Target, holo-[acyl-carrier-protein] synthase: MIVGVGIDVVDVARFMATIERVPALRTRLFTPDERDLPDASLAARFAAKEAIAKALGAPPGMSWQDATVRRVVGAQPVVEMTGTVLARARELGVDRFHLSISHDAGIASAMVVAERD

Starting minibinder: SPGELLTEDEIKEAEVFLELIYGTEEQAKATMTRFLLNVMRDNGRPLTDDQAFDVATQIIRKVQQ

Here is the predicted structure of the unmutated complex.
């Protein structure tokens, strides 16, 4: 059963310029494991985190650091949930995310479907 | 006012973060509220949901003027 869906788009150049202007944003929005990714990859991760939040009903207090996109060579990206994101997913009975990320024409986009069995 | 709860650097950070938010004013208020809750928790001075919403609303109004 679909619990929620989310979509988000990010202008990569504007995202990169913003992060460069205020470096503290990188530490607020990304885990230590993510912070060394190229800026275009970070923009895609931000889009994914926003899409996840929307799929979970965008509750206040959800941390961007509690949703991590994991990539394994030869596999589709997956969402790792901790803390505030995991707690919200449990409240909704969500046990699976489907994540798609695209980067083209200067735009990073992400779509998320949250499901429960 | 934002200056009662946030430092000048925190206000500047929030104003810059607002540039990353696409969507309606309602969506912008919600995302900024979430951002402020995270920032202030990370900085050891957590806000209530109502405080963060009020500050978010004021920052968005200030930027629109």
């Amino acid at each position: 059963m679909i619990v929620g869906v989310g979509i988000d788009v990010v202008d990569v150049a504007r995202f990169m310029a913003t992060i460069e202007r205020v470096p503290a944003l990188r530490t607020r929005l990304f885990t230590p494991d993510e912070r060394d990714l190229p800026d275009a990859s970070l923009a895609a991760r931000f889009a994914a985190k926003e899409a996840i939040a929307k799929a979970l009903g965008a509750p206040p207090g959800m941390s961007w650091q509690d949703a991590t996109v994991r990539r394994v060579v030869g596999a589709q990206p997956v969402v790792e949930m901790t803390g505030t994101v995991l707690a919200r997913a449990r409240e909704l009975g969500v046990d699976r995310f489907h994540l798609s990320i695209s980067h083209d024409a200067g735009i990073a986009s992400a779509m998320v479907v949250a499901e429960r069995d | 006012s934002p200056g009662e709860l946030l430092t000048e650097d925190e206000i500047k950070e929030a104003e810059v973060f607002l540039e990353l938010i696409y969507g309606t004013e309602e969506q912008a208020k919600a995302t900024m509220t979430r951002f402020l809750l995270n920032v202030m928790r990370d900085n050891g001075r957590p806000l209530t949901d109502d405080q963060a919403f009020d500050v978010a609303t004021q920052i968005i109004r200030k930027v629109q003027q």

All structures and effects on binding described here are computed predictions, not measurements.

## Trial 1

Together, Glu13Leu, Leu20Lys and Asp49Glu are predicted to strongly disfavor complex formation. In the template, initially the starting design, Glu13 on helix 1 forms a salt bridge with target Arg28, and Leu20 rests against target Phe15, Thr18 and Phe46. Asp49 on helix 3 only grazes target Pro60. The variant has no reliable placement. Lysine's charge may suit the aromatic patch poorly, but no change is tested alone.

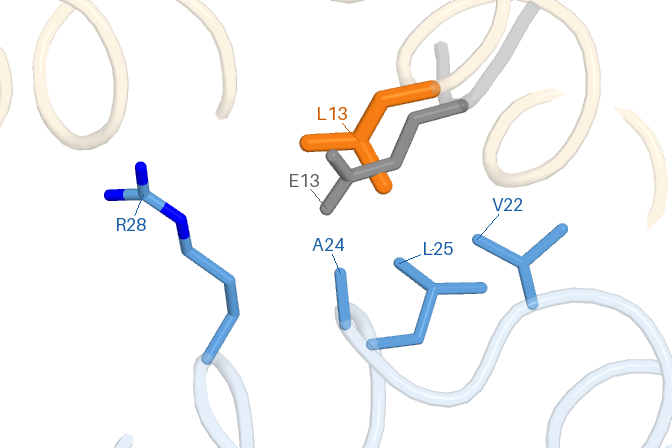
Glu13Leu, with the old side chain gray, the new one orange, and target Val22, Ala24, Leu25 and Arg28 blue. Dashes in these pictures mark polar contacts in a single prediction; the text counts only contacts that most of the models share.

## Trial 2

The Gln58Arg variant is expected to bind about as strongly as the template. Neither side chain at this helix 3 position keeps contact with the target, and the change is not kept.

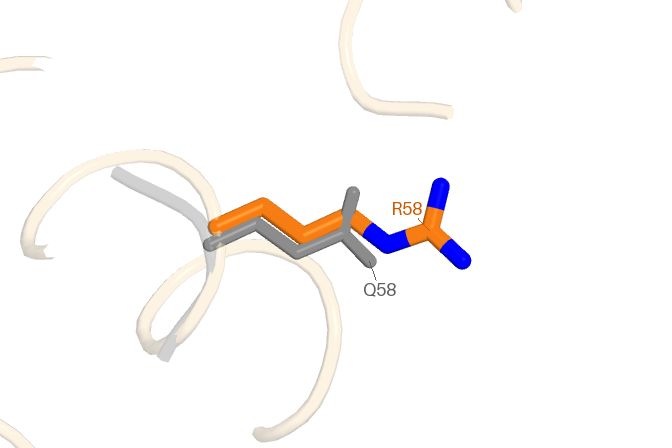
Gln58Arg, with no target residue close enough to draw.

## Trial 3

Honestly, the Glu13Ile, Leu20Ala and Asp42Glu mutant looks like a wash in the prediction. Ile13 still touches target Val22 and Leu25 but gives up Arg28, and Ala20 no longer reaches target Phe46. On helix 2, Glu42 preserves a salt bridge to target Arg28, and Thr31 gains a hydrogen bond to target Glu50. Gains may offset losses, and the template stays.

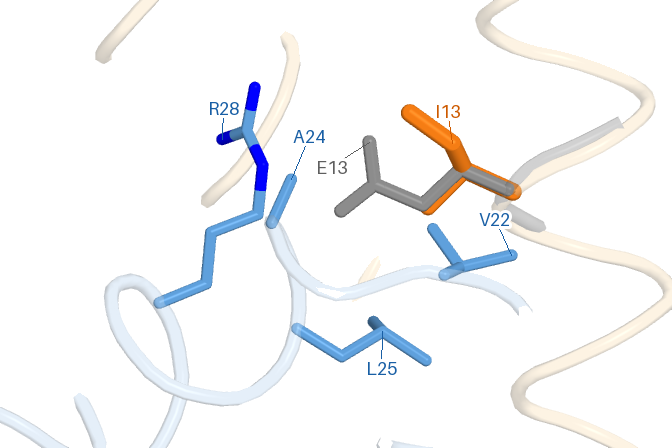
Glu13Ile beside target Val22, Ala24, Leu25 and Arg28.

## Trial 4

With Val16Ala, Phe35Lys and Arg41Met, predicted binding falls far below the template's. Binder Val16 normally lies against target Thr18, Arg21 and Val22. On helix 2, Phe35 covers target Leu25, Arg28 and Trp64, while Arg41 just brushes a target loop. No dependable bound arrangement emerges, plausibly because hydrophobic surface is lost and a positive charge arrives beside target Arg28.

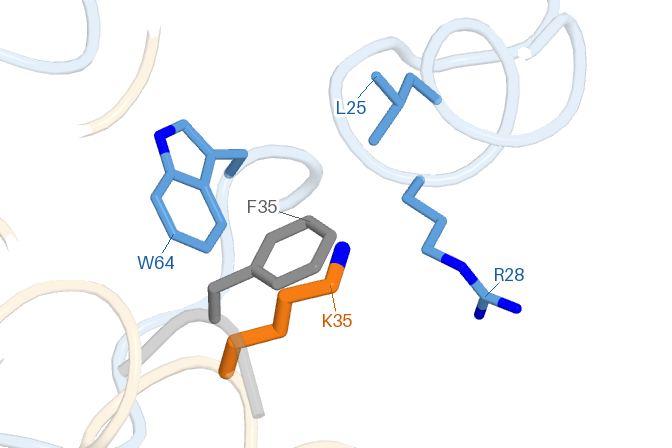
Phe35Lys laid onto the earlier design's pose, with target Leu25, Arg28 and Trp64.

## Trial 5

Phe35Tyr is predicted to leave complex formation about unchanged. Tyrosine meets the same target residues, Leu25, Arg28 and Trp64, suggesting that either aromatic ring serves. Binder Asn43 loses its hydrogen bond to target Arg28 at no evident cost. The template retains phenylalanine.

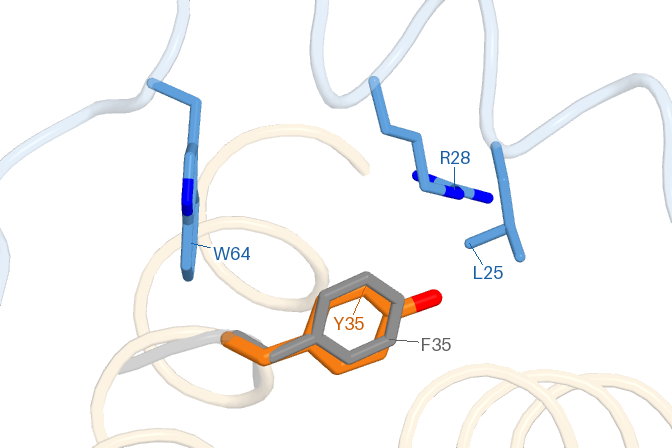
Phe35Tyr with target Leu25, Arg28 and Trp64.

## Trial 6

As modelled, the Asn38Val variant seems to bind about as strongly as the template. Asn38 on helix 2 hydrogen-bonds to target Ser63 and the Met62 backbone. Valine cannot, but it nestles against target Gly61, Ser63 and Trp64, so packing may compensate. The change is not carried forward.

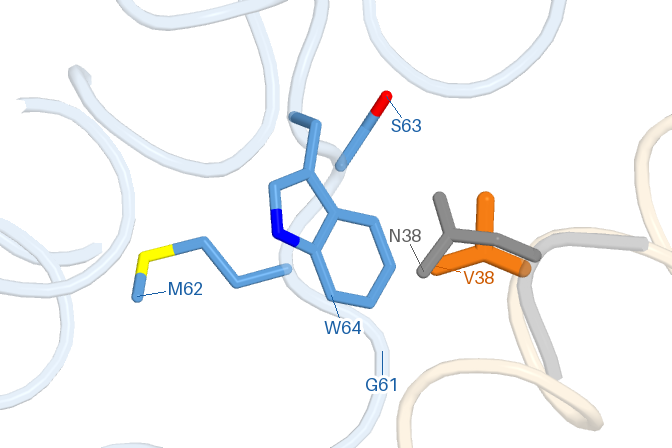
Asn38Val with target Gly61, Met62, Ser63 and Trp64.

## Trial 7

The Lys12Glu, Glu19Asn and Asn43Asp mutant looks like an improvement in predicted binding. On helix 1, Glu12 comes just within reach of target Arg21, while position 19 trades its salt bridge with that arginine for contact with target Thr18. On helix 2, Asp43 turns a hydrogen bond with target Arg28 into a salt bridge. Better charge matching may explain the gain, though no single change can be credited. This variant becomes the template.

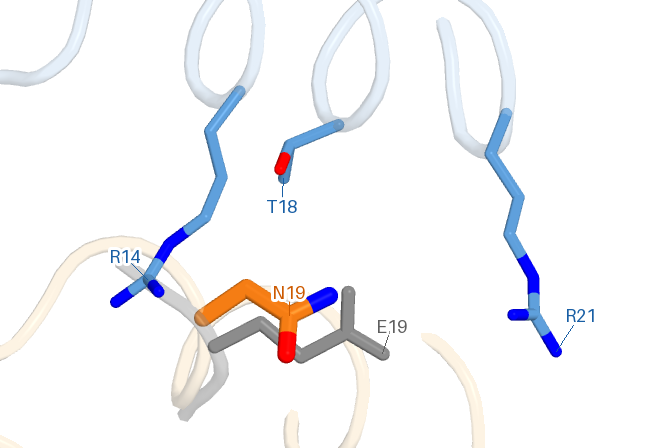
Glu19Asn with target Arg14, Thr18 and Arg21.

## Trial 8

With Phe17Ile, Arg34Glu and Arg41Met, the binder is expected to rank far below the template. Phe17 on helix 1 ordinarily sits among target Leu25, Leu29, Phe46 and Trp64. On helix 2, Arg34 pairs with target Glu50 and bonds to the Met62 backbone, while Arg41 bonds to the backbone of target Gly61. The variant cannot be placed with confidence; charge repulsion and the missing ring are both plausible causes.

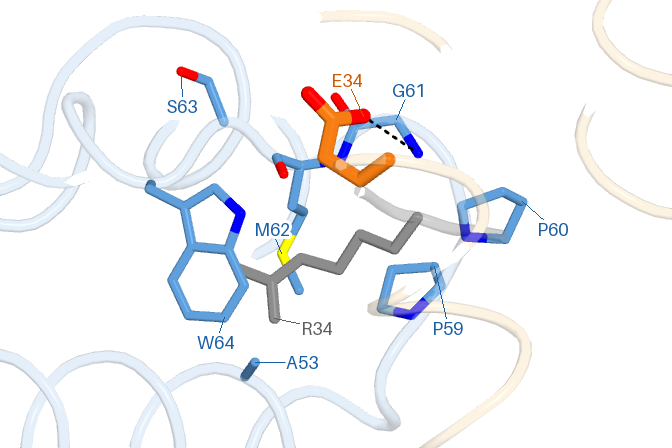
Arg34Glu with target Ala53 and Pro59 through Trp64.

## Trial 9

Pro2Tyr is predicted to disfavor complex formation. This loop position near the binder's N-terminus has no lasting target contact with either residue, so the contacts do not explain the loss.

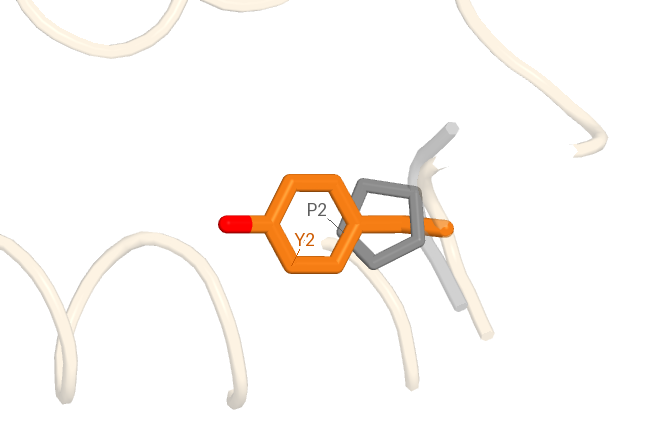
Pro2Tyr, with no target residue near enough to show.

## Trial 10

The Glu13Phe, Leu20Ile and Arg34Asp variant is computed to bind far less strongly than the template. It removes the charges that pair binder positions 13 and 34 with target Arg28 and Glu50, and puts a beta-branched residue at the target's Phe15 and Phe46 patch. Its position on the target is uncertain, so blaming the lost salt bridges remains an inference.

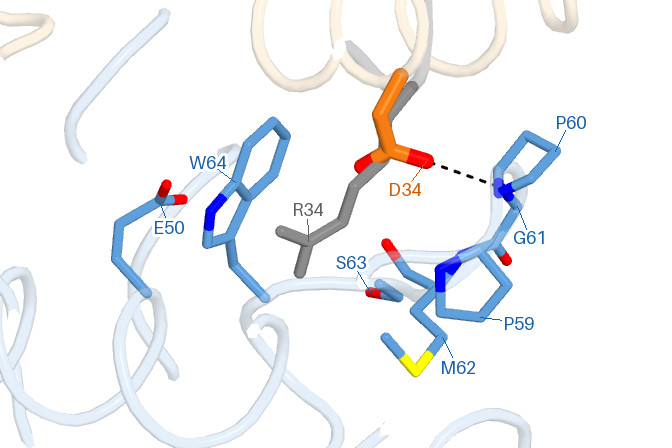
Arg34Asp with target Glu50 and Pro59 through Trp64.

## Trial 11

The Glu12Val, Glu13Asp and Arg34Lys mutant looks like a large step backward in the prediction. Val12 loses a marginal contact with target Arg21, and the shorter Asp13 keeps target Val22 but loses Leu25 and Arg28. Lys34 still pairs with target Glu50 but drops the Met62 backbone bond. Binder Phe35 and Arg41 also let go of target Arg28 and Gly61, respectively. Preserving charge appears insufficient without the same reach and geometry.

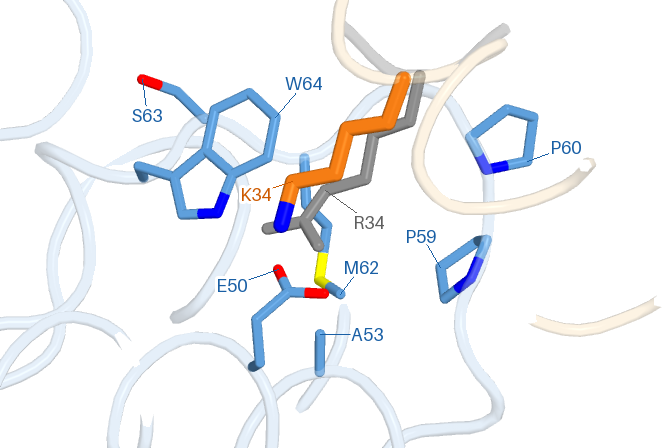
Arg34Lys with target residues including Glu50, Pro60, Met62 and Trp64.

## Trial 12

With Leu20Met, Arg34Tyr and Asp49Tyr, modelled binding ranks far below the template's. Tyrosine cannot reproduce the salt bridge from binder Arg34 to target Glu50. The other changes alter side chains facing target Phe46 and Pro60. No convincing complex forms in the model, and the causes cannot be separated.

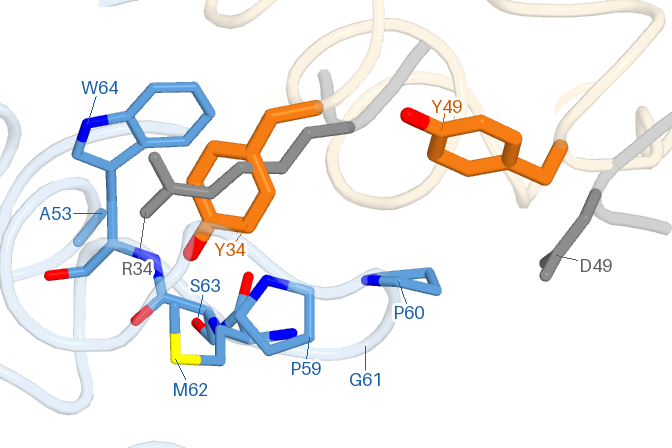
Arg34Tyr and Asp49Tyr with target Ala53 and Pro59 through Trp64.

## Trial 13

Met40Ala is predicted to favor complex formation. Neither residue at this helix 2 position holds a target contact, but others shift. Binder Phe35 gains target Leu29, Glu12 gains target Val22, and Glu13 moves its packing from target Leu25 and Arg28 to Ala24. The smaller side chain may let the helices settle differently. This variant becomes the template.

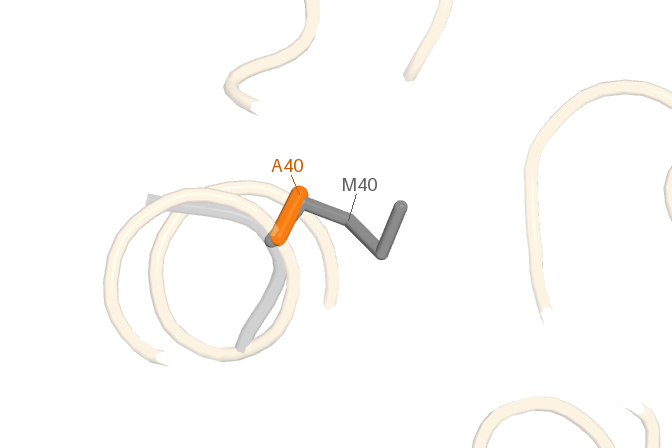
Met40Ala, with no target residue in drawing range.

## Trial 14

The Phe17Met variant is expected to bind about as strongly as the template. Methionine retains target Leu25, Leu29, Phe46 and Trp64, probably because its long, flexible side chain adapts to this hydrophobic pocket. Phenylalanine stays.

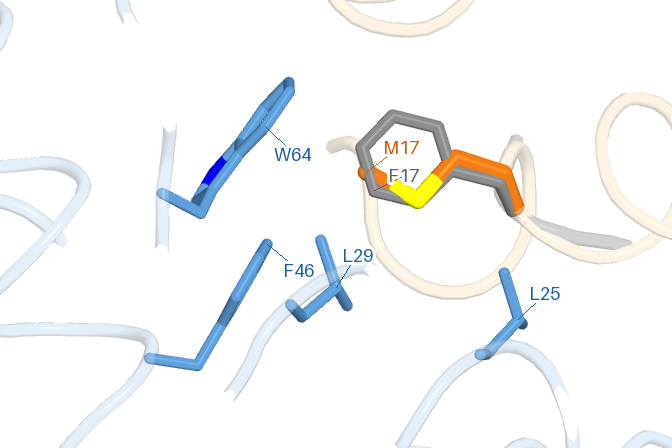
Phe17Met with target Leu25, Leu29, Phe46 and Trp64.

## Trial 15

Honestly, the Phe17Leu mutant looks like a step backward in predicted binding. Leucine only skims target Leu25 and misses the rest of the pocket, while binder Asn19 loses a backbone hydrogen bond to target Arg14. Given the methionine result, this position seems to need reach as well as hydrophobicity.

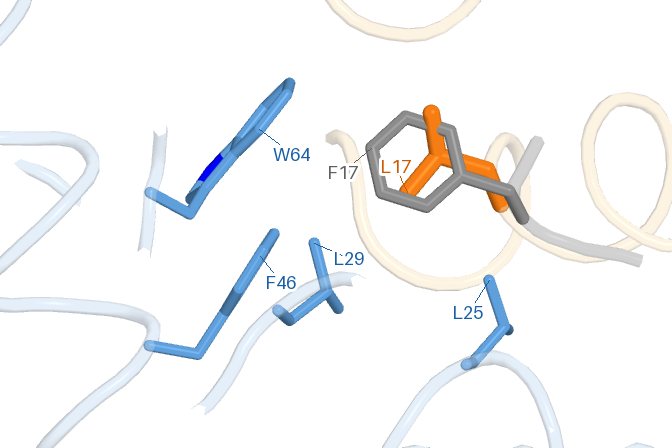
Phe17Leu with target Leu25, Leu29, Phe46 and Trp64.

## Trial 16

Gly23Pro is computed to strongly disfavor complex formation. Neither residue steadily touches the target, so contacts offer no explanation. Proline may forbid a backbone shape that glycine allows in the loop between binder helices 1 and 2.

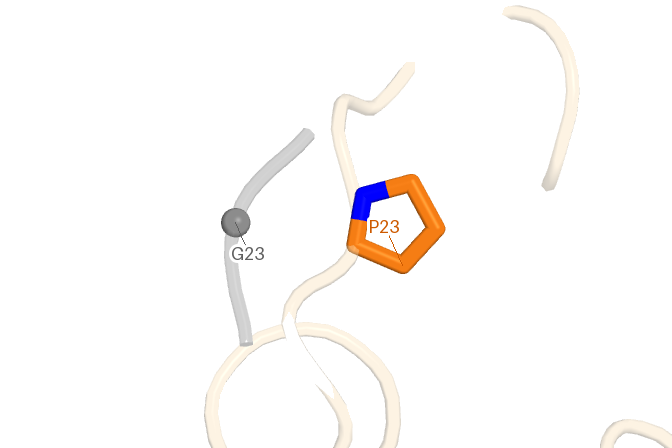
Gly23Pro, with no target residue close enough to appear.

## Trial 17

As modelled, the Val39Glu variant seems to bind less strongly than the template. Glutamate keeps this helix 2 position against target Arg28 and adds a salt bridge, but binder Glu12 and Phe35 lose target Val22 and Leu29, respectively. Another acid may add little beside an arginine that already has partners, while disturbing nearby packing.

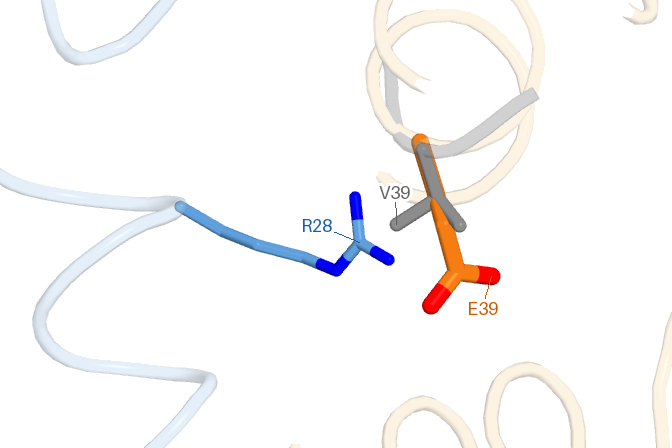
Val39Glu beside target Arg28.

## Trial 18

With Ile21Thr, Tyr22Ser and Leu37Val, the binder is predicted to rank above the template. In the binder's loop, position 21 stays out of steady contact, and position 22 exchanges a hydrogen bond to the backbone of target Asp11 for a light touch on Asp8. Val37 on helix 2 keeps target Pro60, which binder Asp49 now also leans on. A closer fit there may help, but the contributions are not isolated. All three changes are kept.

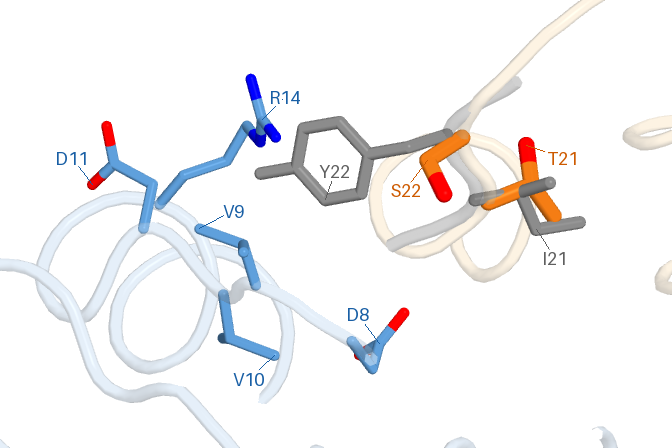
Tyr22Ser and Ile21Thr with target Asp8 through Asp11 and Arg14.

## The final design

The best design carries Lys12Glu, Glu19Asn, Ile21Thr, Tyr22Ser, Leu37Val, Met40Ala and Asn43Asp. It is predicted to bind far better than the start, with a confidently modelled interface.

Final sequence: SPGELLTEDEIEEAEVFLNLTSGTEEQAKATMTRFLVNVARDDGRPLTDDQAFDVATQIIRKVQQ

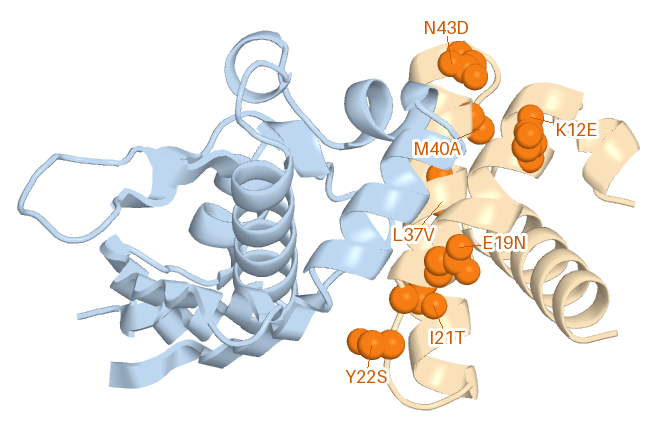
The final complex, with the target pale blue, the binder pale orange and side chains differing from the start as orange spheres.

## What the target wants

The predictions favor a hydrophobic center on binder helices 1 and 2. Phenylalanine or methionine at 17 and an aromatic ring at 35 cover target Leu25 and Trp64, while binder Val16 and Leu20 extend the packing around target Thr18.

Around that center, they favor binder Glu13 and Asp43 paired with target Arg28, and binder Arg34 reaching both target Glu50 and the Met62 backbone. Every variant replacing Arg34 fares far worse, although each carries other changes. Away from direct contact, alanine is favored over methionine at binder position 40.

In the binder, the predictions argue against leucine at 17, glutamate at 39, proline at 23 and tyrosine at 2. Less directly, they also warn against lysine at 20 or 35 and against shortening the acid at 13.